# Fitting a minibinder to an antibiotic biosynthesis monooxygenase

How does a small helical protein grip a surface where oily side chains lie among polar groups and exposed backbone? Covering the oily parts is favorable, but polar atoms that lose their water need new partners. This is the problem posed by our site on an antibiotic biosynthesis monooxygenase from Actinomycetota.

Target sequence: MSLVVVAHIRAKEGQEAALEEALSALVLASHDEEGCIAYALHRNVEDPRDFSTVEQWASPEAIGAHFETDHLQAVLARAEELLDGAPDIRTYAAIPVGGEKGAL

Starting binder, 69 residues: DDEEEYKKIKKQLDRVKPNSEALKLLKKAAKKILKEYKEAIKKGNKKRRKKLKKLLKAYLWFFKFYIKQ

The structures and binding outcomes here are all predictions, with no measurements behind them. Every mutation is in the binder, whose second and third helices face the target, and each variant is built on and compared with the running best.

## L26M and E36K

What happens to affinity when L26M and E36K are introduced? Predicted affinity rises, and this variant becomes the running best.

In the binder's second helix, Leu26 rests on target Phe67, while the longer Met26 also reaches Leu76. Position 36 makes no lasting contact either way. Binder Tyr59 gains a hydrogen bond to target Gln73, and binder Leu25 leaves Phe67. Methionine's reach may help, but the two mutations cannot be separated.

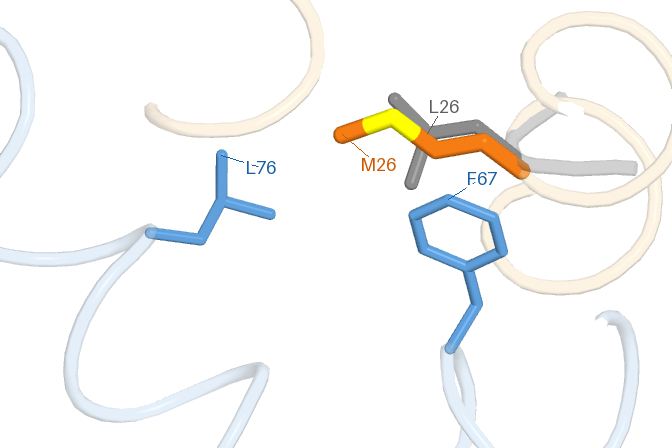
L26M beside target Phe67 and Leu76, with the old side chain gray, the new one orange and target residues blue. Throughout, dashed lines are the polar contacts of just the one model drawn; the text follows the consensus of the predictions, so the two can differ.

## L25I

What would you expect L25I to do to target engagement? Weaker engagement is predicted.

Leu25, in the second helix, covers target Pro60, Ile63 and Gly64. Isoleucine keeps Ile63 but trades the others for Phe67, and contacts made by binder Met26, Ala29 and Tyr59 are lost. Branching nearer the backbone may unsettle these neighbors.

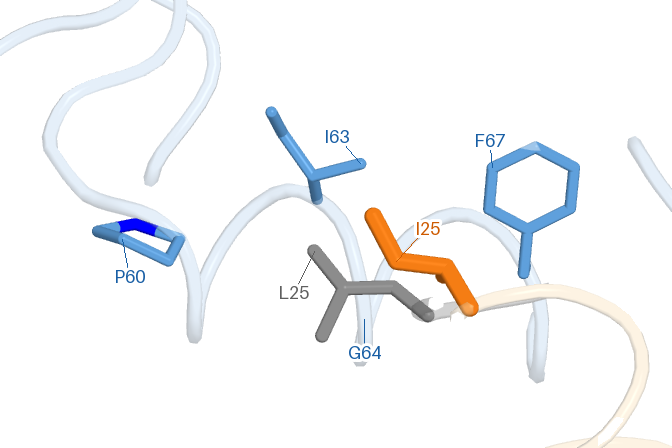
L25I with target Pro60, Ile63, Gly64 and Phe67.

## Y59G

Does Y59G strengthen the binder's hold? No, predicted binding gets far weaker.

Tyr59, in the third helix, lies against target Leu76 and hydrogen-bonds to Gln73 and the Phe67 backbone. With glycine, no reliable bound arrangement emerges. Removing the ring probably leaves a gap, and glycine also tends to loosen helices.

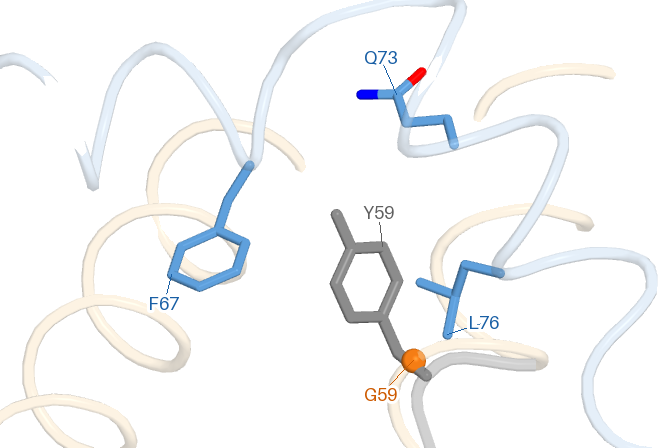
Y59G with target Phe67, Gln73 and Leu76.

## L25M and F62Y

Do L25M and F62Y make the binder stickier? No, it is predicted to be less sticky.

Met25 keeps leucine's contacts and adds target Phe67. In the third helix, Tyr62 retains target Leu76 and Pro87 but exchanges Ile89 for Ala86. A hydroxyl may suit this oily patch poorly, though either mutation could be responsible.

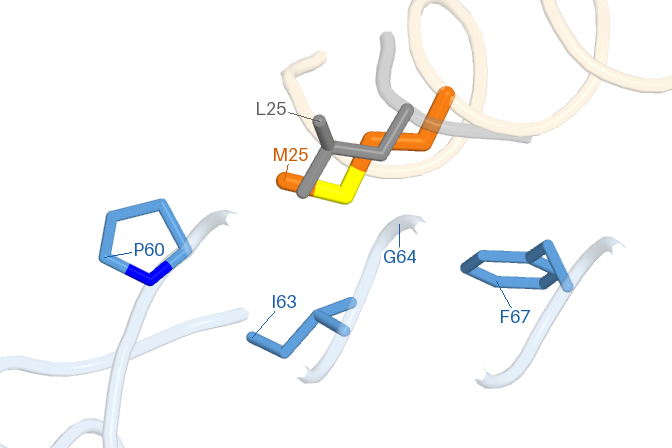
L25M with target Pro60, Ile63, Gly64 and Phe67.

## E21K

E21K: keep or toss? Toss, since modelled binding worsens.

Glu21, early in the second helix, leans on target Thr91, whereas lysine only grazes Pro60. Binder Tyr66 picks up target Ala86, but Met26, Tyr59 and Phe62 each lose a partner. Positive charge, generally unfavorable at the start of a helix, may be the cause.

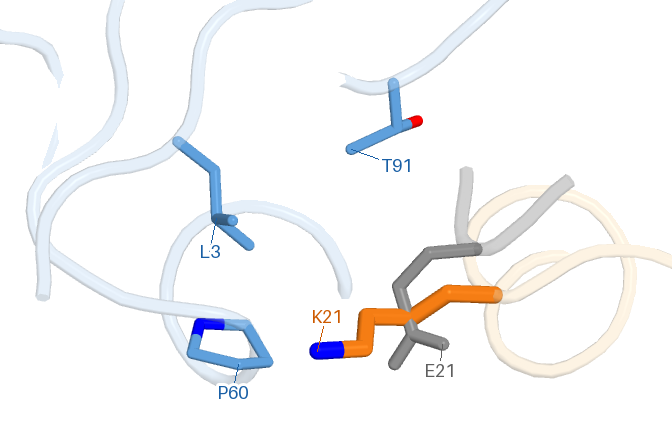
E21K with target Leu3, Pro60 and Thr91.

## M26Q

How does affinity respond to M26Q? Computed affinity falls.

Met26 spans target Phe67 and Leu76, and with glutamine the binder's placement becomes uncertain. The two side chains are similar in length, so the likely cost is a polar amide between hydrophobic partners.

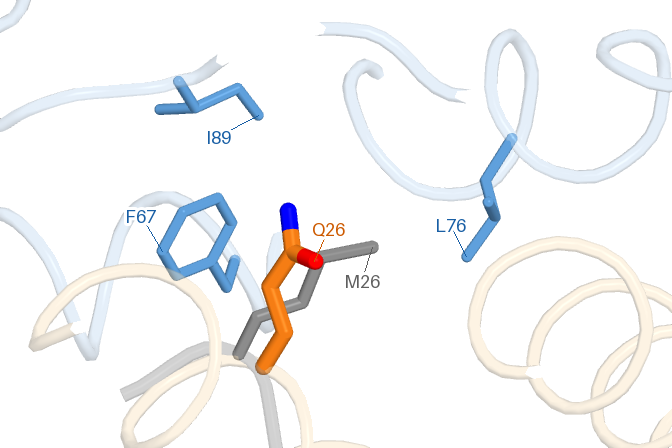
M26Q with target Phe67, Leu76 and Ile89.

## L25S

Can you predict the consequence of L25S? Engagement is expected to weaken.

Serine gives up target Pro60, Ile63 and Gly64 and touches only Phe67. Binder Ala29 now meets target Glu68, and binder Tyr59 rests on Gln73, but these gains apparently cannot replace leucine's fit.

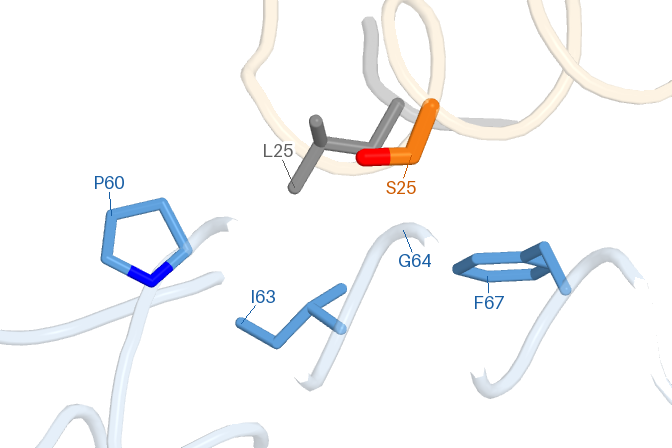
L25S with target Pro60, Ile63, Gly64 and Phe67.

## A29V

Does A29V tighten the grip? No, the predicted grip is weaker.

Ala29, in the second helix, touches target Phe67. Valine adds Gly64 and Glu68, while binder Lys32 stops packing against Glu68. That exchange does not clearly explain the decline, and the running best keeps alanine.

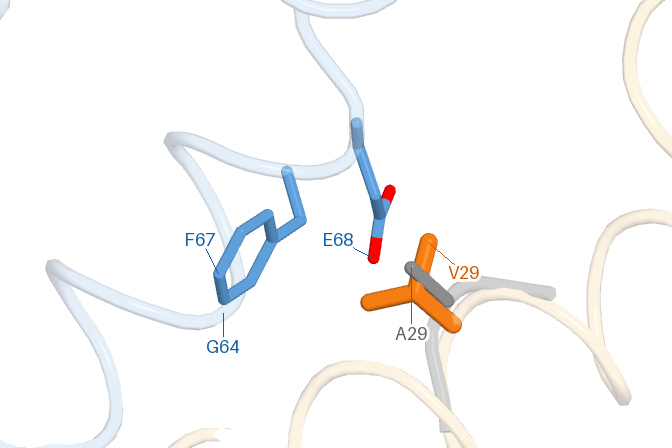
A29V with target Gly64, Phe67 and Glu68.

## A58Y and F62L

Is the binder stickier with A58Y and F62L? No, it is predicted to be far less sticky.

Ala58 and Phe62 share target Leu76 from successive turns of the third helix, and Phe62 extends to Pro87 and Ile89. The variant has no dependable binding position. Tyrosine may crowd alanine's space, leucine may underfill the ring's, or both.

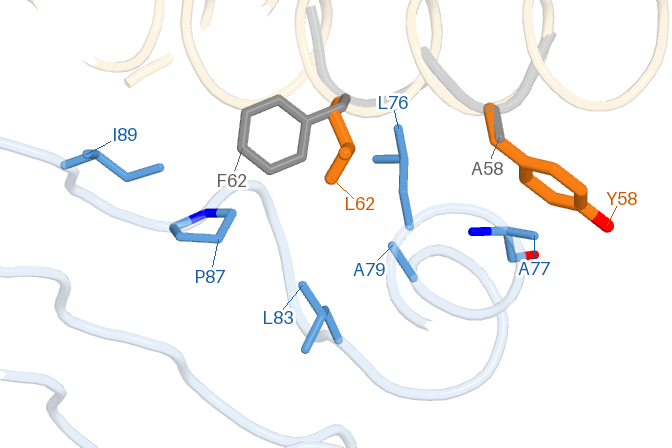
F62L and A58Y laid onto the earlier design's pose, with target Leu76, Ala77, Ala79, Leu83, Pro87 and Ile89.

## E21Q

Is E21Q one to keep or toss? Either, as predicted binding is about the same, so the running best retains Glu21.

Glutamine moves from target Thr91 to Pro60. This suggests that neither glutamate's charge nor its Thr91 contact is essential, and that lysine brings a penalty of its own.

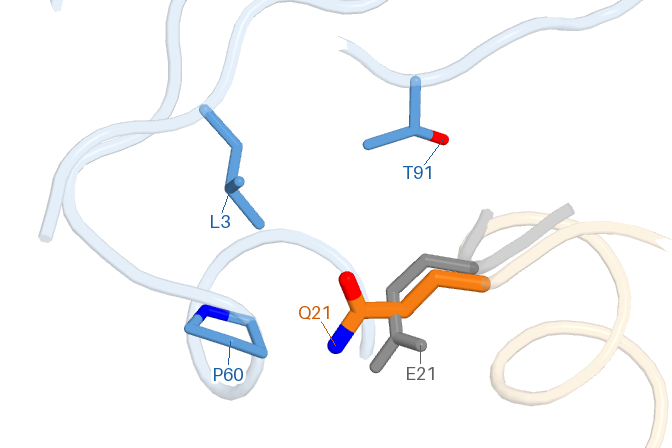
E21Q with target Leu3, Pro60 and Thr91.

## S20L and W61M

Where does affinity go with S20L and W61M? Predicted affinity drops.

Binder Ser20, in a loop, hydrogen-bonds to the backbone of target Ile89, which leucine's side chain cannot do. In the third helix, Met61 keeps tryptophan's contacts with target Ala79 and Glu80 but misses Gly85. Binder Phe62 shifts from Ile89 to Ala79, and Leu25 and Tyr59 also lose contacts. Either mutation could account for the drop.

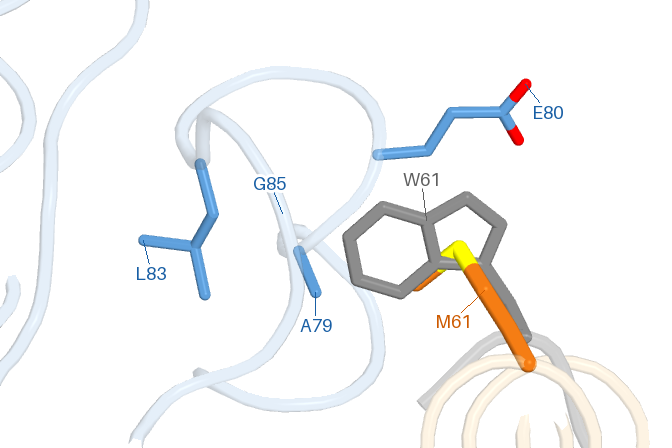
W61M with target Ala79, Glu80, Leu83 and Gly85.

## Y59F

What should Y59F do to engagement? Stronger engagement is predicted, making this the running best.

Phenylalanine stays on target Leu76 but lacks the hydrogen bonds to Gln73 and the Phe67 backbone. Taken with Y59G, this suggests that the ring is what matters. The hydroxyl's bonds may not repay the cost of stripping away its water.

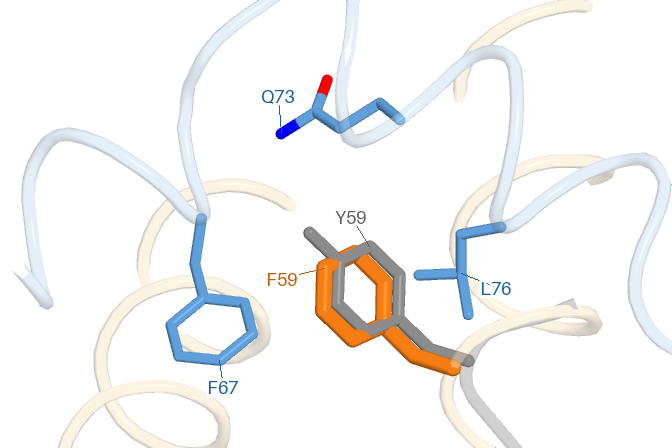
Y59F with target Phe67, Gln73 and Leu76.

## L25N and I33T

Do L25N and I33T strengthen the hold? No, modelled binding weakens.

Asn25 hydrogen-bonds to the backbone of target Pro60 and touches Ile63, Gly64 and Phe67, while binder Met26 loses Leu76. Further along the helix, position 33 only brushes target Gln73 either way. Neither mutation is isolated, but every replacement for Leu25 has contacted Phe67 in a weaker variant, hinting that leucine sits better.

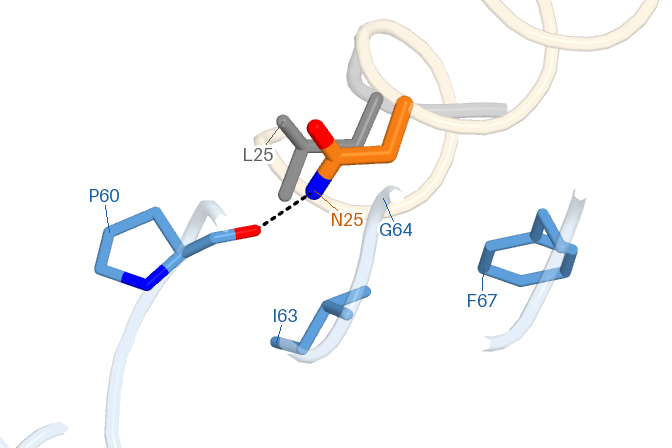
L25N with target Pro60, Ile63, Gly64 and Phe67.

## V16A and A29V

Do V16A and A29V make a stickier binder? Yes, far stickier by prediction, and both enter the running best.

Binder position 16 lies in a loop, with no persistent target contact before or after. Val29 again extends from target Phe67 to Gly64 and Glu68. Since A29V alone fares worse in the Tyr59 binder, the gain may come from Ala16, from valine working alongside Phe59, or from their combination. The contacts do not settle it.

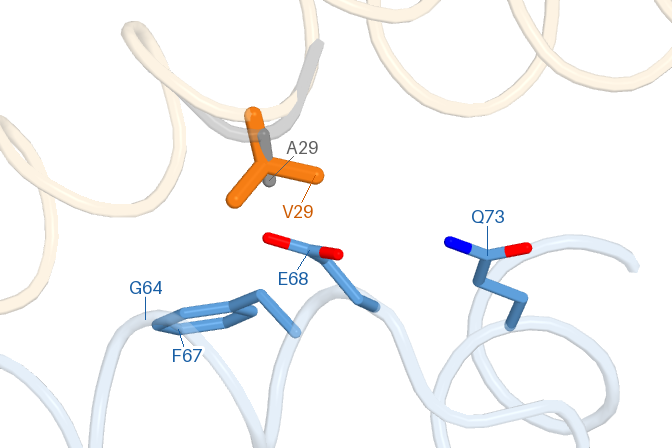
A29V with target Gly64, Phe67, Glu68 and Gln73.

## A22G and L55M

A22G with L55M: keep or toss? Toss, because predicted binding is far worse.

The backbone of binder Ala22 hydrogen-bonds to target Thr91, and binder Leu55 rests on Gln73. The variant cannot be placed with confidence. Glycine could still form that bond but may fray the second helix, and methionine may share the blame.

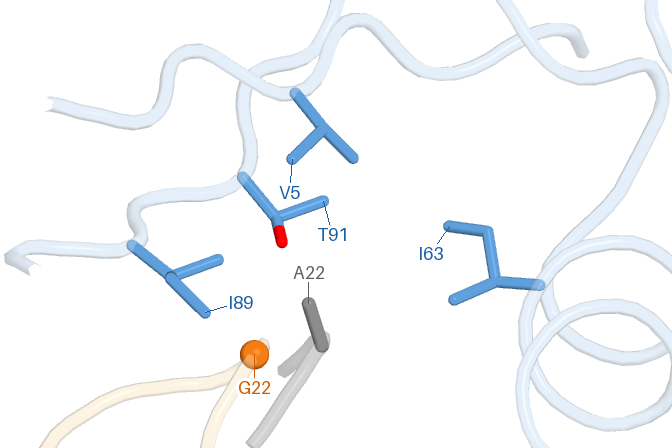
A22G with target Val5, Ile63, Ile89 and Thr91.

## K68P

What happens to affinity with K68P? Predicted affinity rises, and the mutation is carried forward.

Neither lysine nor proline holds a target contact from this position in the binder's tail, although binder Phe59 now packs against target Gln73. Proline might restrain the tail, but the contacts offer no direct explanation.

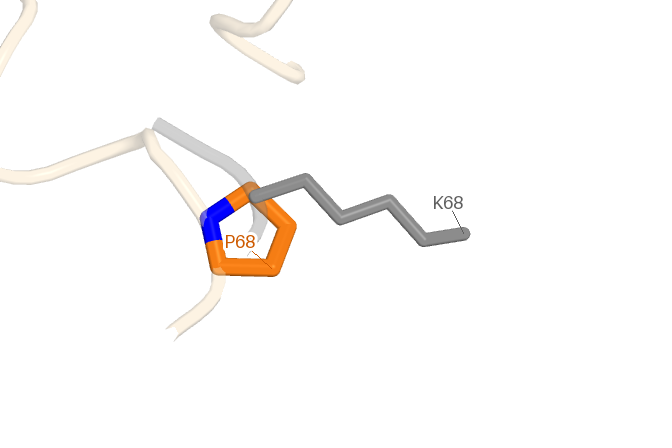
K68P, with no target residue close enough to be drawn.

## What this target wants

The best design carries V16A, L26M, A29V, E36K, Y59F and K68P. It has a confidently modelled interface and is predicted to bind far better than the start.

Final binder: DDEEEYKKIKKQLDRAKPNSEALKLMKKVAKKILKKYKEAIKKGNKKRRKKLKKLLKAFLWFFKFYIPQ

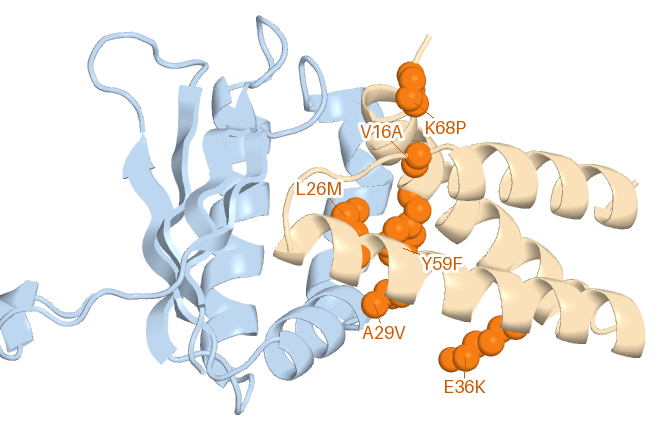
The final complex, with the target pale blue, the binder pale orange and side chains changed from the start as orange spheres.

The predictions favor a closely fitted hydrophobic face. From the binder's second helix, Leu25 covers target Pro60 and Ile63, and Met26 bridges Phe67 and Leu76. Val29 also meets Phe67, but is favored only in the company of Ala16 and Phe59. From the third helix, Phe59 supplies a ring without a hydroxyl against Leu76. Small Ala58, Leu55 and the aromatic Trp61 and Phe62 appear worth retaining, though they are changed only in paired mutations.

Polar contacts border this face. Binder Ser20, Ala22 and Tyr66 hydrogen-bond to target Ile89, Thr91 and Pro87, respectively, and binder Lys32 forms a salt bridge with target Glu68. Binder position 21 accepts glutamate or glutamine.

The predictions argue against lysine at binder position 21, polar or reshaped side chains at 25, glutamine at 26, and glycine at 59 and possibly 22. Above all, they favor nonpolar side chains that fit the surface around target Phe67 and Leu76 over extra contacts or hydrogen bonds for their own sake.